The target is a protein from Bacillota bacteria, annotated as DNA polymerase subunit beta; the sequence may cover just one domain.

Target sequence: MNCQIFKQRMIIMLTPDEKKKYASGWTKRLKEKETKIKQNHKKALDKAIKIAEILKSKYGVEKVVLFGSIASGKFWEHSDIDIAVYGIDEERYMDIIWEASQLASPFKVDLVPIEKISDKLKRKIENEGMKL

Starting binder, a helical miniprotein of 90 residues: MSLEELEKELEELEKELIELEKEIKVLDEKLEDALDEILKMKKEGAPEEEIRKARQKAIKISFAYNERRIIARMVKDEIREVVFKIAALQ

In silico complex, binder last:
């Protein structure tokens, strides 16, 4: 029996109440996915806050700005943590990236010194970022 | 914006993303090579000043790599918004 034809015949024979239950199941799955995304967003934000604390206290970073999808509230299932740092000691950059990556796990982190990026990206971060 | 303007913008963004991904791949390879060089120098007992210079090279590559990754994600986000706008017109 062809699955496509069977599904079409099943839908046609549904009562109005059964059609509502079918649609309700779809809506429930969408809400569950949205809830998981919100939970992951909170986890990523908590890790970003922890990273900022370590960068300031251990590495003497002057300011930490969170930007990108995590800061805008448009967080997606596979979003990274995007961080701009002000007043970084460049010789410690590799150590900073390593430690930030460990703290961010399982999320990926990208971290850039504000002093080392293009003016265009710097302005975007300053306009859209969240100071931590 | 009209549908035609949005479709043109989408095409331009997709071309930009392709170029960024090529640059990211090149920078990723360069960064791996620079990190491997540092590891090799440490194993061979190279002078500390030479290791420091190799680390500075890797740091500069890492700055460019991370910046390109960030820009590429911003372009991807913009593509999603343009696609949403196109869908809303239909």
């Amino acid at each position: 029996m062809n699955c496509q034809i069977f599904k079409q015949r099943m839908i046609i024979m549904l009562t109005p109440d059964e059609k509502k239950k079918y649609a309700s199941g779809w809506t429930k799955r969408l809400k569950e996915k949205e809830t998981k995304i919100k939970q992951n967003h909170k986890k990523a934000l908590d890790k970003a806050i922890k990273i900022a604390e370590i960068l300031k206290s251990k590495y003497g970073v002057e300011k930490v700005v969170l930007f990108g999808s995590i800061a805008s509230g448009k967080f997606w299932e596979h979003s990274d943590i995007d961080i701009a740092v002000y007043g970084i000691d460049e010789e410690r950059y590799m150590d900073i990236i390593w430690e930030a990556s460990q703290l961010a796990s399982p999320f990926k982190v990208d971290l850039v010194p504000i002093e080392k990026i293009s003016d265009k990206l710097k302005r975007k971060i300053e306009n859209e970022g969240m100071k931590l | 914006m009209s549908l035609e303007e949005l479709e043109k913008e989408l095409e331009e963004l997709e071309k930009e993303l392709i170029e960024l991904e090529k640059e990211i791949k090149v920078l990723d390879e360069k960064l791996e090579d620079a990190l491997d060089e540092i590891l090799k120098m440490k194993k061979e007992g190279a002078p500390e000043e030479e290791i420091r210079k190799a680390r500075q090279k890797a740091i500069k590559i890492s700055f460019a790599y991370n910046e390109r990754r960030i820009i590429a994600r911003m372009v991807k986000d913009e593509i999603r918004e343009v696609v949403f706008k196109i869908a809303a017109l239909q």

The target's site includes acidic strand residues (Asp80, Asp82, Asp110), a helix bearing Glu90, Glu91, Tyr93 and Met94, and a largely hydrophobic patch of Phe67, Val112, Ile117 and Leu121. The binder meets it with its second helix. All structures and outcomes here are model predictions, untested by experiment.

The starting binder is our first working design. Mutations are always in the binder, and the residues they touch belong to the target.

## Round 1

Problem: We mutate glutamine 56 to arginine, arginine 73 to histidine and methionine 74 to leucine. Gln56 grazes Glu91, Arg73 forms salt bridges with Asp80, Asp82 and Asp110, and Met74 rests on Phe67, Leu121 and Lys124. How does this look for binding?

Solution: Promising: predicted binding improves, and this becomes the working design. The binder shifts, with His73 hydrogen-bonding to all three aspartates, Leu74 keeping only Lys124, and Arg56 still grazing Glu91. The aspartates apparently accept a compact hydrogen-bond donor, though no single mutation can take the credit.

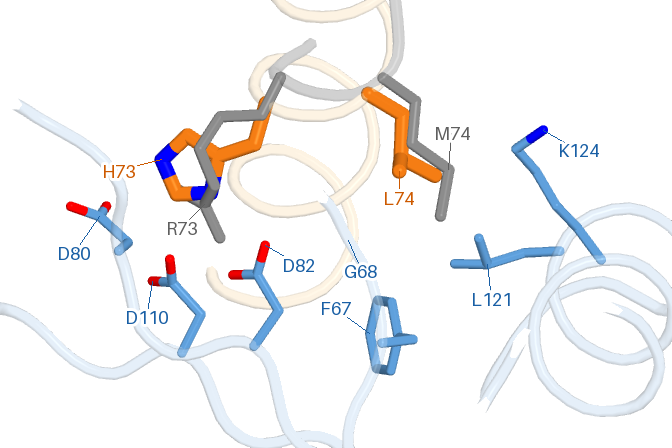
Arginine 73 to histidine and methionine 74 to leucine near target Asp80, Asp82, Asp110 and Lys124, with old side chains gray, new ones orange and target residues blue. Only one of the repeated predictions is pictured each time, with dashes for its possible hydrogen bonds; the text goes by what most predictions agree on, which may be fewer bonds.

## Round 2

Problem: Glu67 touches Ile117 and hydrogen-bonds to the Ser118 backbone, while Ile70 sits against Phe67, Asp110, Val112 and Leu121. If we mutate glutamate 67 to glycine and isoleucine 70 to phenylalanine, should we expect improvement?

Solution: No, expect a steep decline. No reliable binding arrangement emerges. Glycine cannot supply the side-chain hydrogen bond, and phenylalanine may crowd the patch.

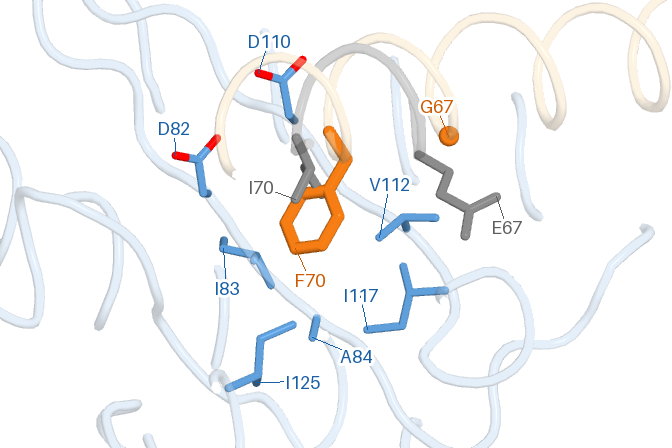
Glutamate 67 to glycine and isoleucine 70 to phenylalanine, with target Asp110, Val112 and Ile117.

## Round 3

Problem: Phe63 lies against Glu90, Tyr93, Pro113 and Lys116. Would mutating phenylalanine 63 to histidine make the binder bind less well than the working design?

Solution: Yes, it is predicted to bind less well. His63 hydrogen-bonds to Glu90 and keeps the other three contacts, but binder Ile59 loses Glu91. The new bond may not repay the cost of partly burying a more polar ring.

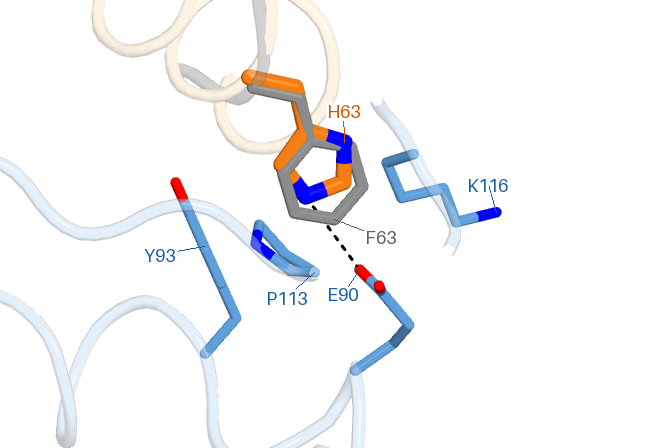
Phenylalanine 63 to histidine, with target Glu90, Tyr93, Pro113 and Lys116.

## Round 4

Problem: Asp36, on the first helix, has no lasting target contact, and Ser62 leans on Tyr93. How does mutating aspartate 36 to arginine and serine 62 to glycine look?

Solution: Unremarkable, with predicted binding unchanged, so the working design stays. Arg36 also finds no partner, and Gly62 only brushes Tyr93. The serine contact seems dispensable.

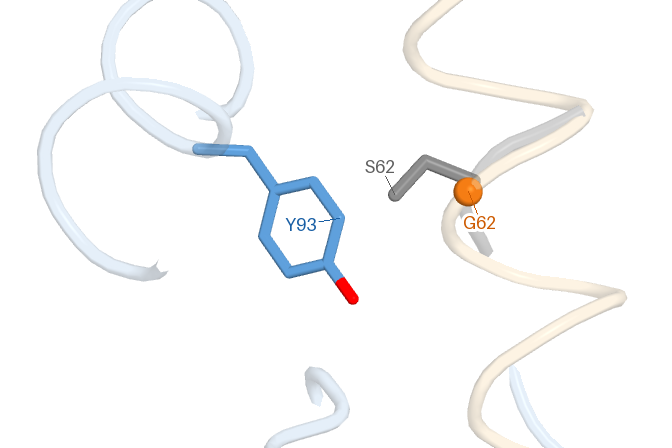
Serine 62 to glycine, with target Tyr93.

## Round 5

Problem: Phe63 still contacts Glu90, Tyr93, Pro113 and Lys116. If we mutate phenylalanine 63 to tyrosine, should we expect improvement?

Solution: No, expect no meaningful change. Tyr63 keeps every partner but Glu90, and its hydroxyl makes no hydrogen bond to the target, so the ring probably does much the same job.

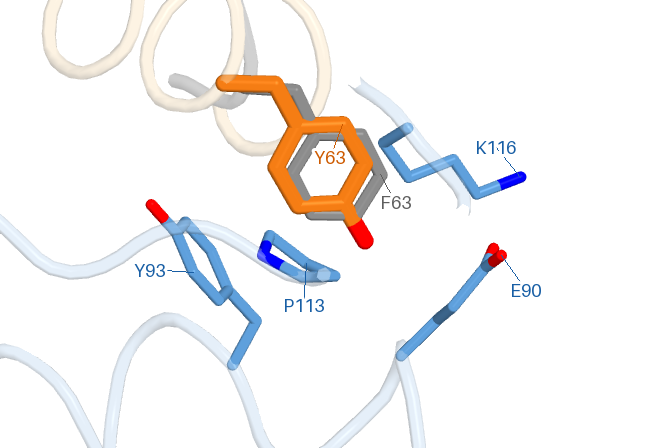
Phenylalanine 63 to tyrosine, with target Glu90, Tyr93, Pro113 and Lys116.

## Round 6

Problem: Leu35 and Ala58 both skim Met94, and Glu67 engages Ile117 and Ser118. Would mutating leucine 35 to isoleucine, alanine 58 to tyrosine and glutamate 67 to lysine weaken binding?

Solution: Yes, predicted binding is far weaker. Tyr58 settles on Met94, but Ile35 and Lys67 make no stable contact, and binder Ile59 loses Glu91 and Met94. Lysine cannot accept the Ser118 backbone hydrogen bond, a likely cost, and the tyrosine may also displace Ile59.

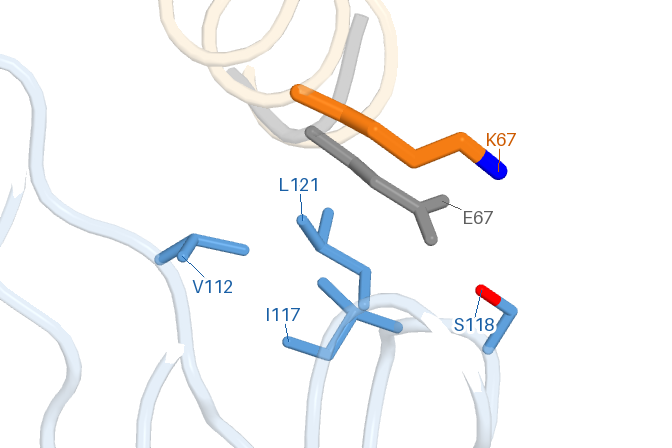
Glutamate 67 to lysine, with target Ile117, Ser118 and Leu121.

## Round 7

Problem: Arg55 hydrogen-bonds to the Glu91 backbone, and Phe63 touches Glu90, Tyr93, Pro113 and Lys116. How does mutating arginine 55 to glutamine and phenylalanine 63 to leucine look?

Solution: Unremarkable; computed binding holds level and neither mutation is kept. Gln55 lets go of the target, while Leu63 retains Tyr93, Pro113 and Lys116. This surface apparently does not require an aromatic partner.

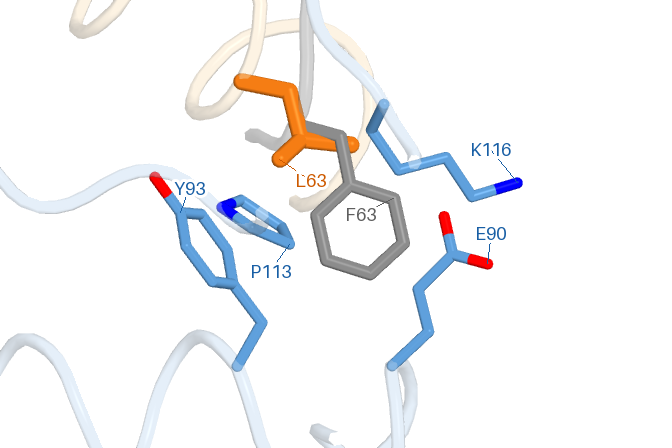
Phenylalanine 63 to leucine, with target Glu90, Tyr93, Pro113 and Lys116.

## Round 8

Problem: With Phe63 still against Glu90, Tyr93, Pro113 and Lys116, should we expect improvement from mutating phenylalanine 63 to isoleucine?

Solution: Yes, improvement is expected, and Ile63 joins the working design. It touches Tyr93, Pro113 and Lys116, while binder Arg56 gains contact with Glu91 and binder Glu67 adds a second hydrogen bond to Ser118. Leucine had the same partners, so isoleucine's shape may help seat the helix.

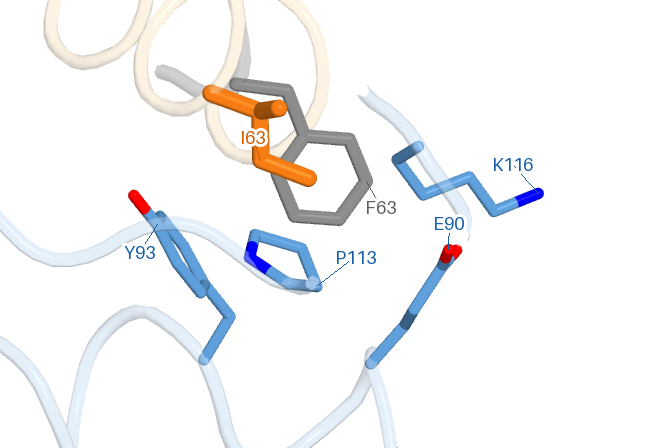
Phenylalanine 63 to isoleucine, with target Glu90, Tyr93, Pro113 and Lys116.

## Round 9

Problem: Ile70 contacts Phe67, Asp82, Asp110, Val112 and Leu121, Glu78 has no regular partner, and Arg80 rests on Trp76. Would mutating isoleucine 70 to glutamine, glutamate 78 to arginine and arginine 80 to phenylalanine weaken binding?

Solution: No, the variant is predicted to bind about as well, and is not adopted. Gln70 loses Leu121 but hydrogen-bonds to the backbones of Ile83 and Asp110, which may offset its polarity. Neither Arg78 nor Phe80 engages the target.

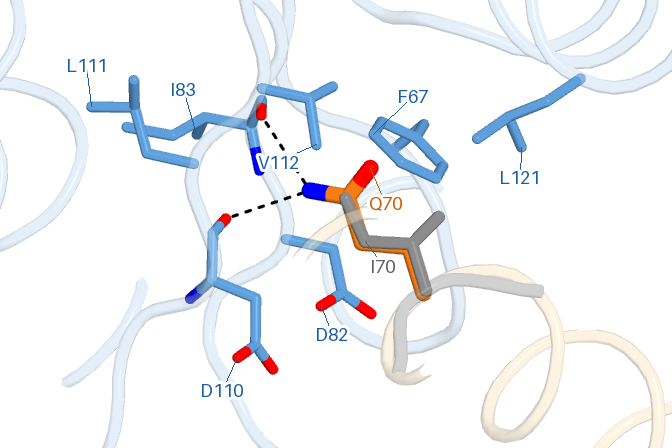
Isoleucine 70 to glutamine, with target Phe67, Ile83, Asp110, Val112 and Leu121.

## Round 10

Problem: Ile59 spans Glu90, Glu91, Tyr93 and Met94, and Ser62 touches Tyr93. How does mutating isoleucine 59 to aspartate and serine 62 to proline look?

Solution: Very poor; predicted binding deteriorates sharply. Asp59 hardly reaches the target, though Pro62 contacts Tyr93 and Met94. A negative charge beside two glutamates and a proline within a helix are both plausible causes.

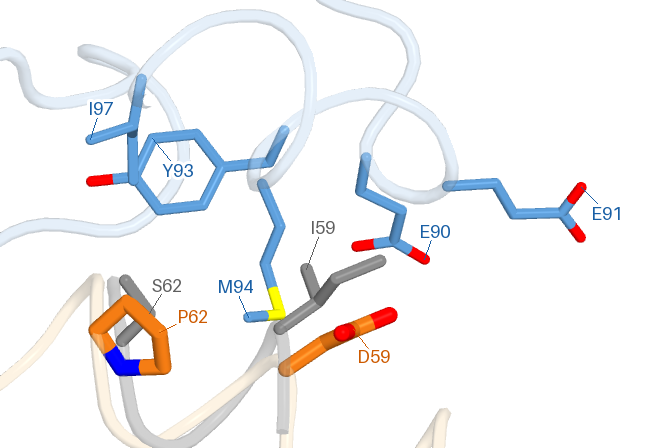
Isoleucine 59 to aspartate and serine 62 to proline, with target Glu90, Glu91, Tyr93 and Met94.

## Round 11

Problem: Arg56 touches Glu91, Ile70 occupies the hydrophobic patch, and His73 bonds to the three aspartates. If we mutate arginine 56 to glutamate, isoleucine 70 to asparagine and histidine 73 to phenylalanine, should we expect improvement?

Solution: No, expect a large decline, with no trustworthy placement of the binder. Glu56 could repel Glu91, Asn70 may be too short to bond as glutamine did, and phenylalanine offers the aspartates no donor.

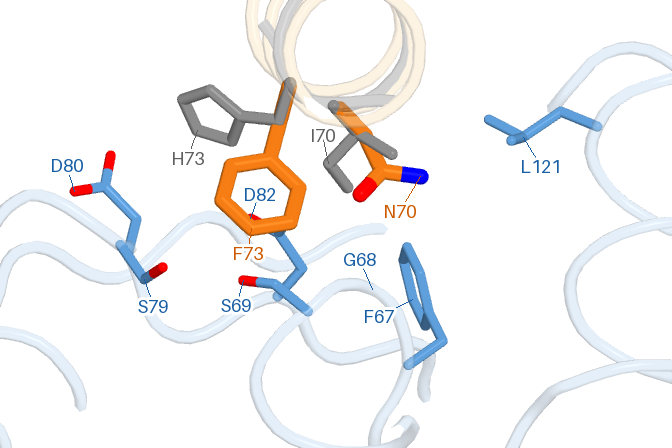
Isoleucine 70 to asparagine and histidine 73 to phenylalanine, overlaid on the working design's pose near target Phe67, Asp80 and Asp82.

## Round 12

Problem: Arg55 bonds to the Glu91 backbone, Ser62 touches Tyr93, and Glu81 forms a salt bridge with Lys74. Would mutating arginine 55 to tyrosine, serine 62 to arginine and glutamate 81 to glutamine weaken binding?

Solution: No, modelled binding is about the same, and the working design stands. Tyr55 and Arg62 both reach Met94, and Gln81 touches Lys74 without the salt bridge. Added packing may balance the lost polar contacts.

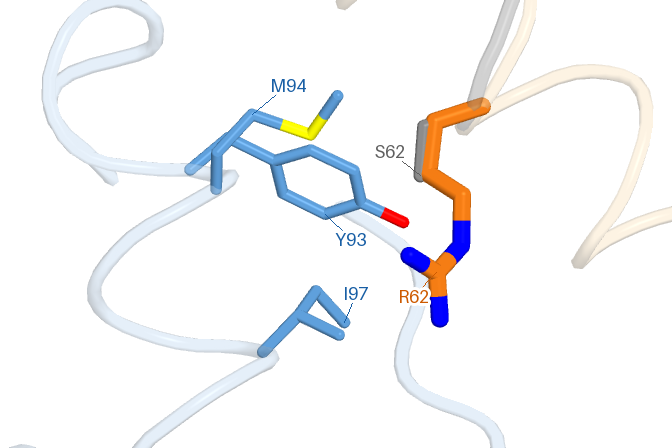
Serine 62 to arginine, with target Tyr93, Met94 and Ile97.

## Round 13

Problem: Ala58 skims Met94, and Arg80 rests on Trp76. How does mutating alanine 58 to glutamate and arginine 80 to lysine look?

Solution: Promising: predicted binding improves, and both mutations enter the working design. Glu58 lies against Met94, and Lys80 moves to Phe75, joined by binder Glu81, although binder His73 loses its bond to Asp110. Extra packing at both ends of the interface may explain the gain, but the two contributions cannot be separated.

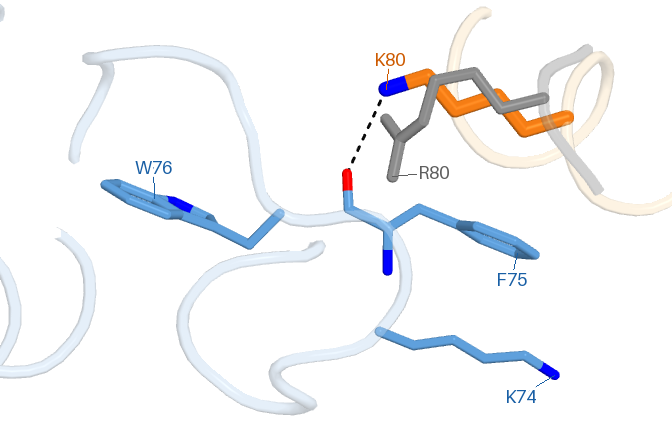
Arginine 80 to lysine, with target Lys74, Phe75 and Trp76.

## Round 14

Problem: Ile59 covers Glu90, Glu91, Tyr93 and Met94, and Ile71 touches Leu121. If we mutate isoleucine 59 to threonine and isoleucine 71 to threonine, should we expect improvement?

Solution: No, expect a decline. Thr59 keeps only Tyr93, Thr71 scarcely meets Leu121, and the binder shifts, breaking both bonds from its Glu67 to Ser118. The smaller, more polar side chains probably hold the helix less firmly.

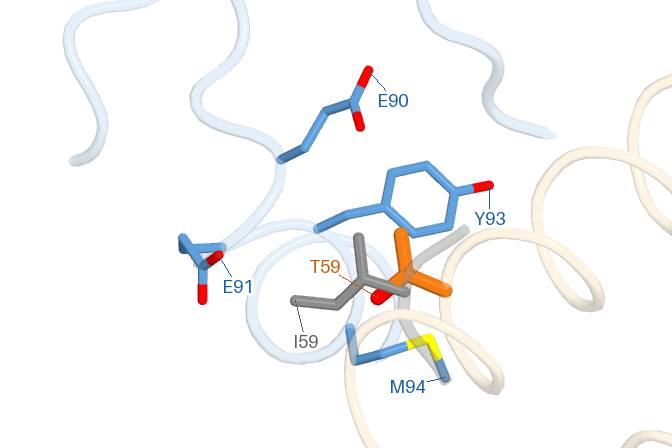
Isoleucine 59 to threonine, with target Glu90, Glu91, Tyr93 and Met94.

## Round 15

Problem: Glu67 touches Ile117 and Leu121 and bonds twice to Ser118, while Asp77 grazes Gly68 and Ser69. Would mutating glutamate 67 to leucine and aspartate 77 to glutamate weaken binding?

Solution: Yes, greatly, by prediction; the binder finds no dependable position. The change at 77 is conservative, so suspicion falls on Leu67, which like glycine and lysine cannot accept the Ser118 bonds.

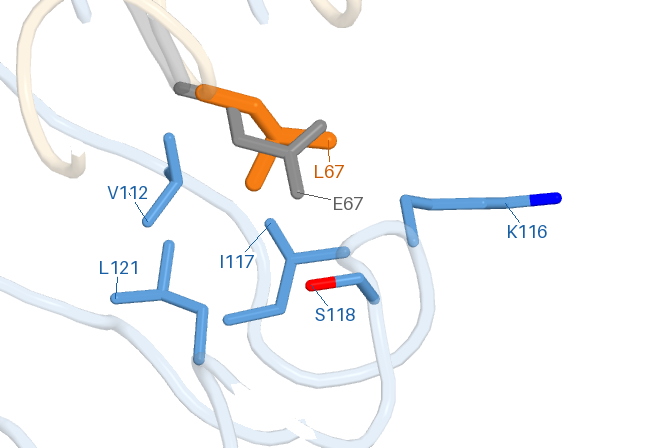
Glutamate 67 to leucine, overlaid on the working design's pose near target Ile117, Ser118 and Leu121.

## Round 16

Problem: Ile70 fills the hydrophobic patch, His73 bonds to Asp80 and Asp82, and Phe84 brushes Phe75. How does mutating isoleucine 70 to glycine, histidine 73 to asparagine and phenylalanine 84 to isoleucine look?

Solution: Very poor; computed binding falls steeply. The binder shifts, Gly70 only grazes Phe67 and Asp82, and Ile84 loses touch. Asn73 bonds to all three aspartates, so the space vacated at 70 is the likelier cause.

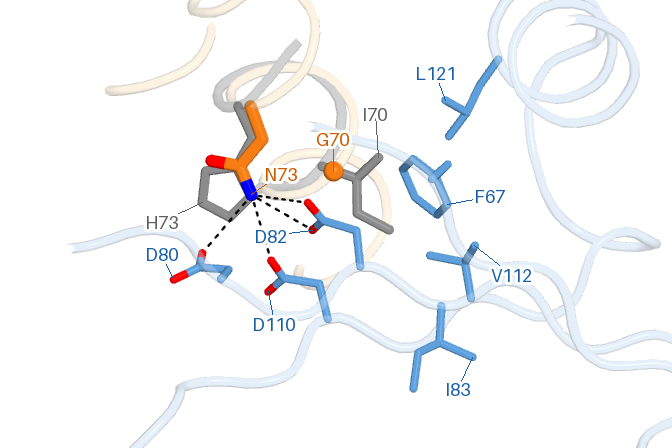
Isoleucine 70 to glycine and histidine 73 to asparagine, with target Phe67, Asp80, Asp82, Asp110 and Val112.

## Round 17

Problem: Ile71 touches only Leu121. If we mutate isoleucine 71 to threonine on its own, should we expect improvement?

Solution: No, expect a decline. Thr71 hardly reaches Leu121, and binder Lys80 and Glu81 leave Phe75. This small hydrophobic contact seems to matter, and could account for some or all of the loss in round 14.

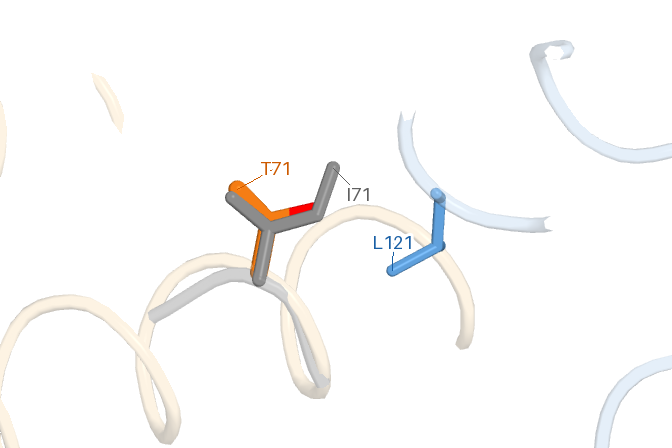
Isoleucine 71 to threonine, with target Leu121.

## Round 18

Problem: Ile63 touches Tyr93, Pro113 and Lys116. Arg69 forms salt bridges with Asp80 and Asp110, close to the positively charged Lys108. Would mutating isoleucine 63 to tyrosine and arginine 69 to aspartate weaken binding?

Solution: Yes, predicted binding is much weaker. Asp69 pairs with Lys108 but gives up both earlier salt bridges and sits near the like-charged Asp110. Tyr63 adds Glu90, yet probably forfeits the advantage isoleucine gained in round 8.

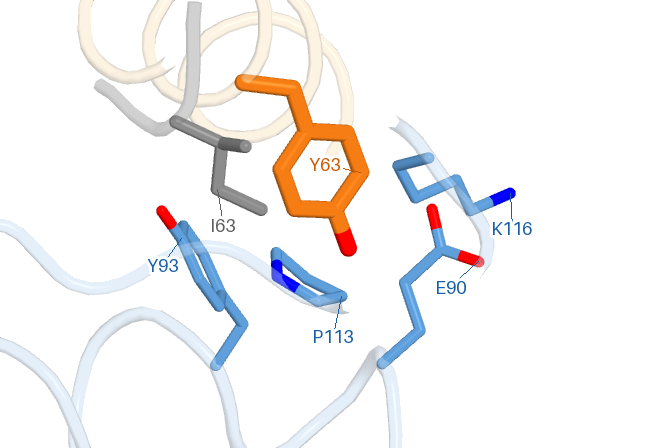
Isoleucine 63 to tyrosine, with the old binder overlaid on the new pose near target Glu90, Tyr93, Pro113 and Lys116.

## Round 19

Problem: Ile59 spans Glu90, Glu91, Tyr93 and Met94, and Arg69 pairs with Asp80 and Asp110. How does mutating isoleucine 59 to threonine and arginine 69 to tyrosine look?

Solution: Poor; predicted binding deteriorates. Thr59 again keeps only Tyr93, and Tyr69 lies on Lys108 and Asp110 without salt bridges. New contacts between the binder's first helix and the target's N-terminal region apparently do not compensate.

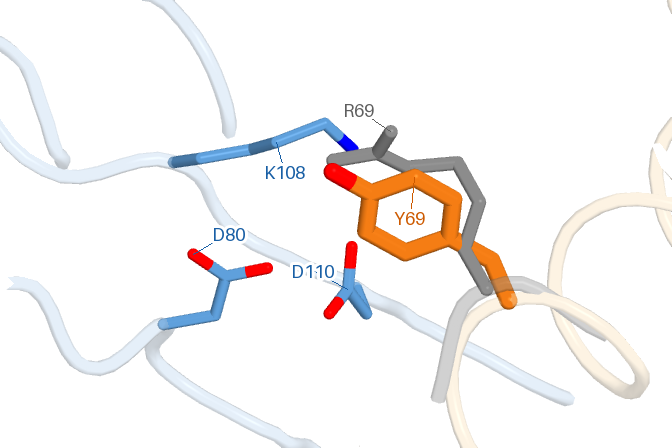
Arginine 69 to tyrosine, with the old binder overlaid on the new pose near target Asp80, Lys108 and Asp110.

## What the target wants

The best design comes from round 13 and carries Arg56, Glu58, Ile63, His73, Leu74 and Lys80. It is predicted to bind far better than the starting binder, with a confidently modelled interface.

Final sequence: MSLEELEKELEELEKELIELEKEIKVLDEKLEDALDEILKMKKEGAPEEEIRKARRKEIKISIAYNERRIIAHLVKDEIKEVVFKIAALQ

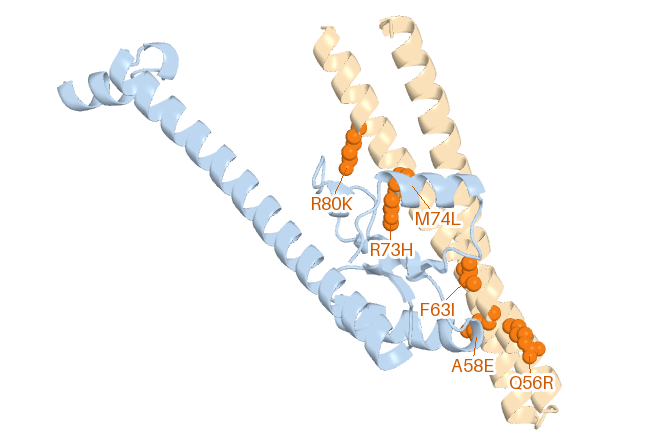
The whole final complex, with the target pale blue, the binder pale orange and side chains that differ from the start shown as orange spheres.

The predictions favor a helix with isoleucines at binder positions 59, 63, 70 and 71. These cover the target's Tyr93, Met94 and Pro113 and its hydrophobic patch around Phe67 and Leu121. Single mutations support the choices at 63 and 71; the other two rest on combined changes. Glutamine is tolerated at 70, where it reaches the target's backbone.

Among the binder's polar residues, the predictions favor Glu67 accepting hydrogen bonds from target Ser118, with Arg69 and a donor such as His73 facing the target's aspartates. At the edges, the best design pairs binder Arg56 with target Glu91 and rests binder Glu58 on Met94 and Lys80 on Phe75. Binder positions 55 and 62 are more forgiving.

The computed losses argue against replacing the binder's Glu67, putting histidine at 63 or threonine at 71, and using glycine, asparagine or phenylalanine at 70. They also caution against proline within the binding helix and against negative charge at 56, 59 or 69, where the target is already acidic.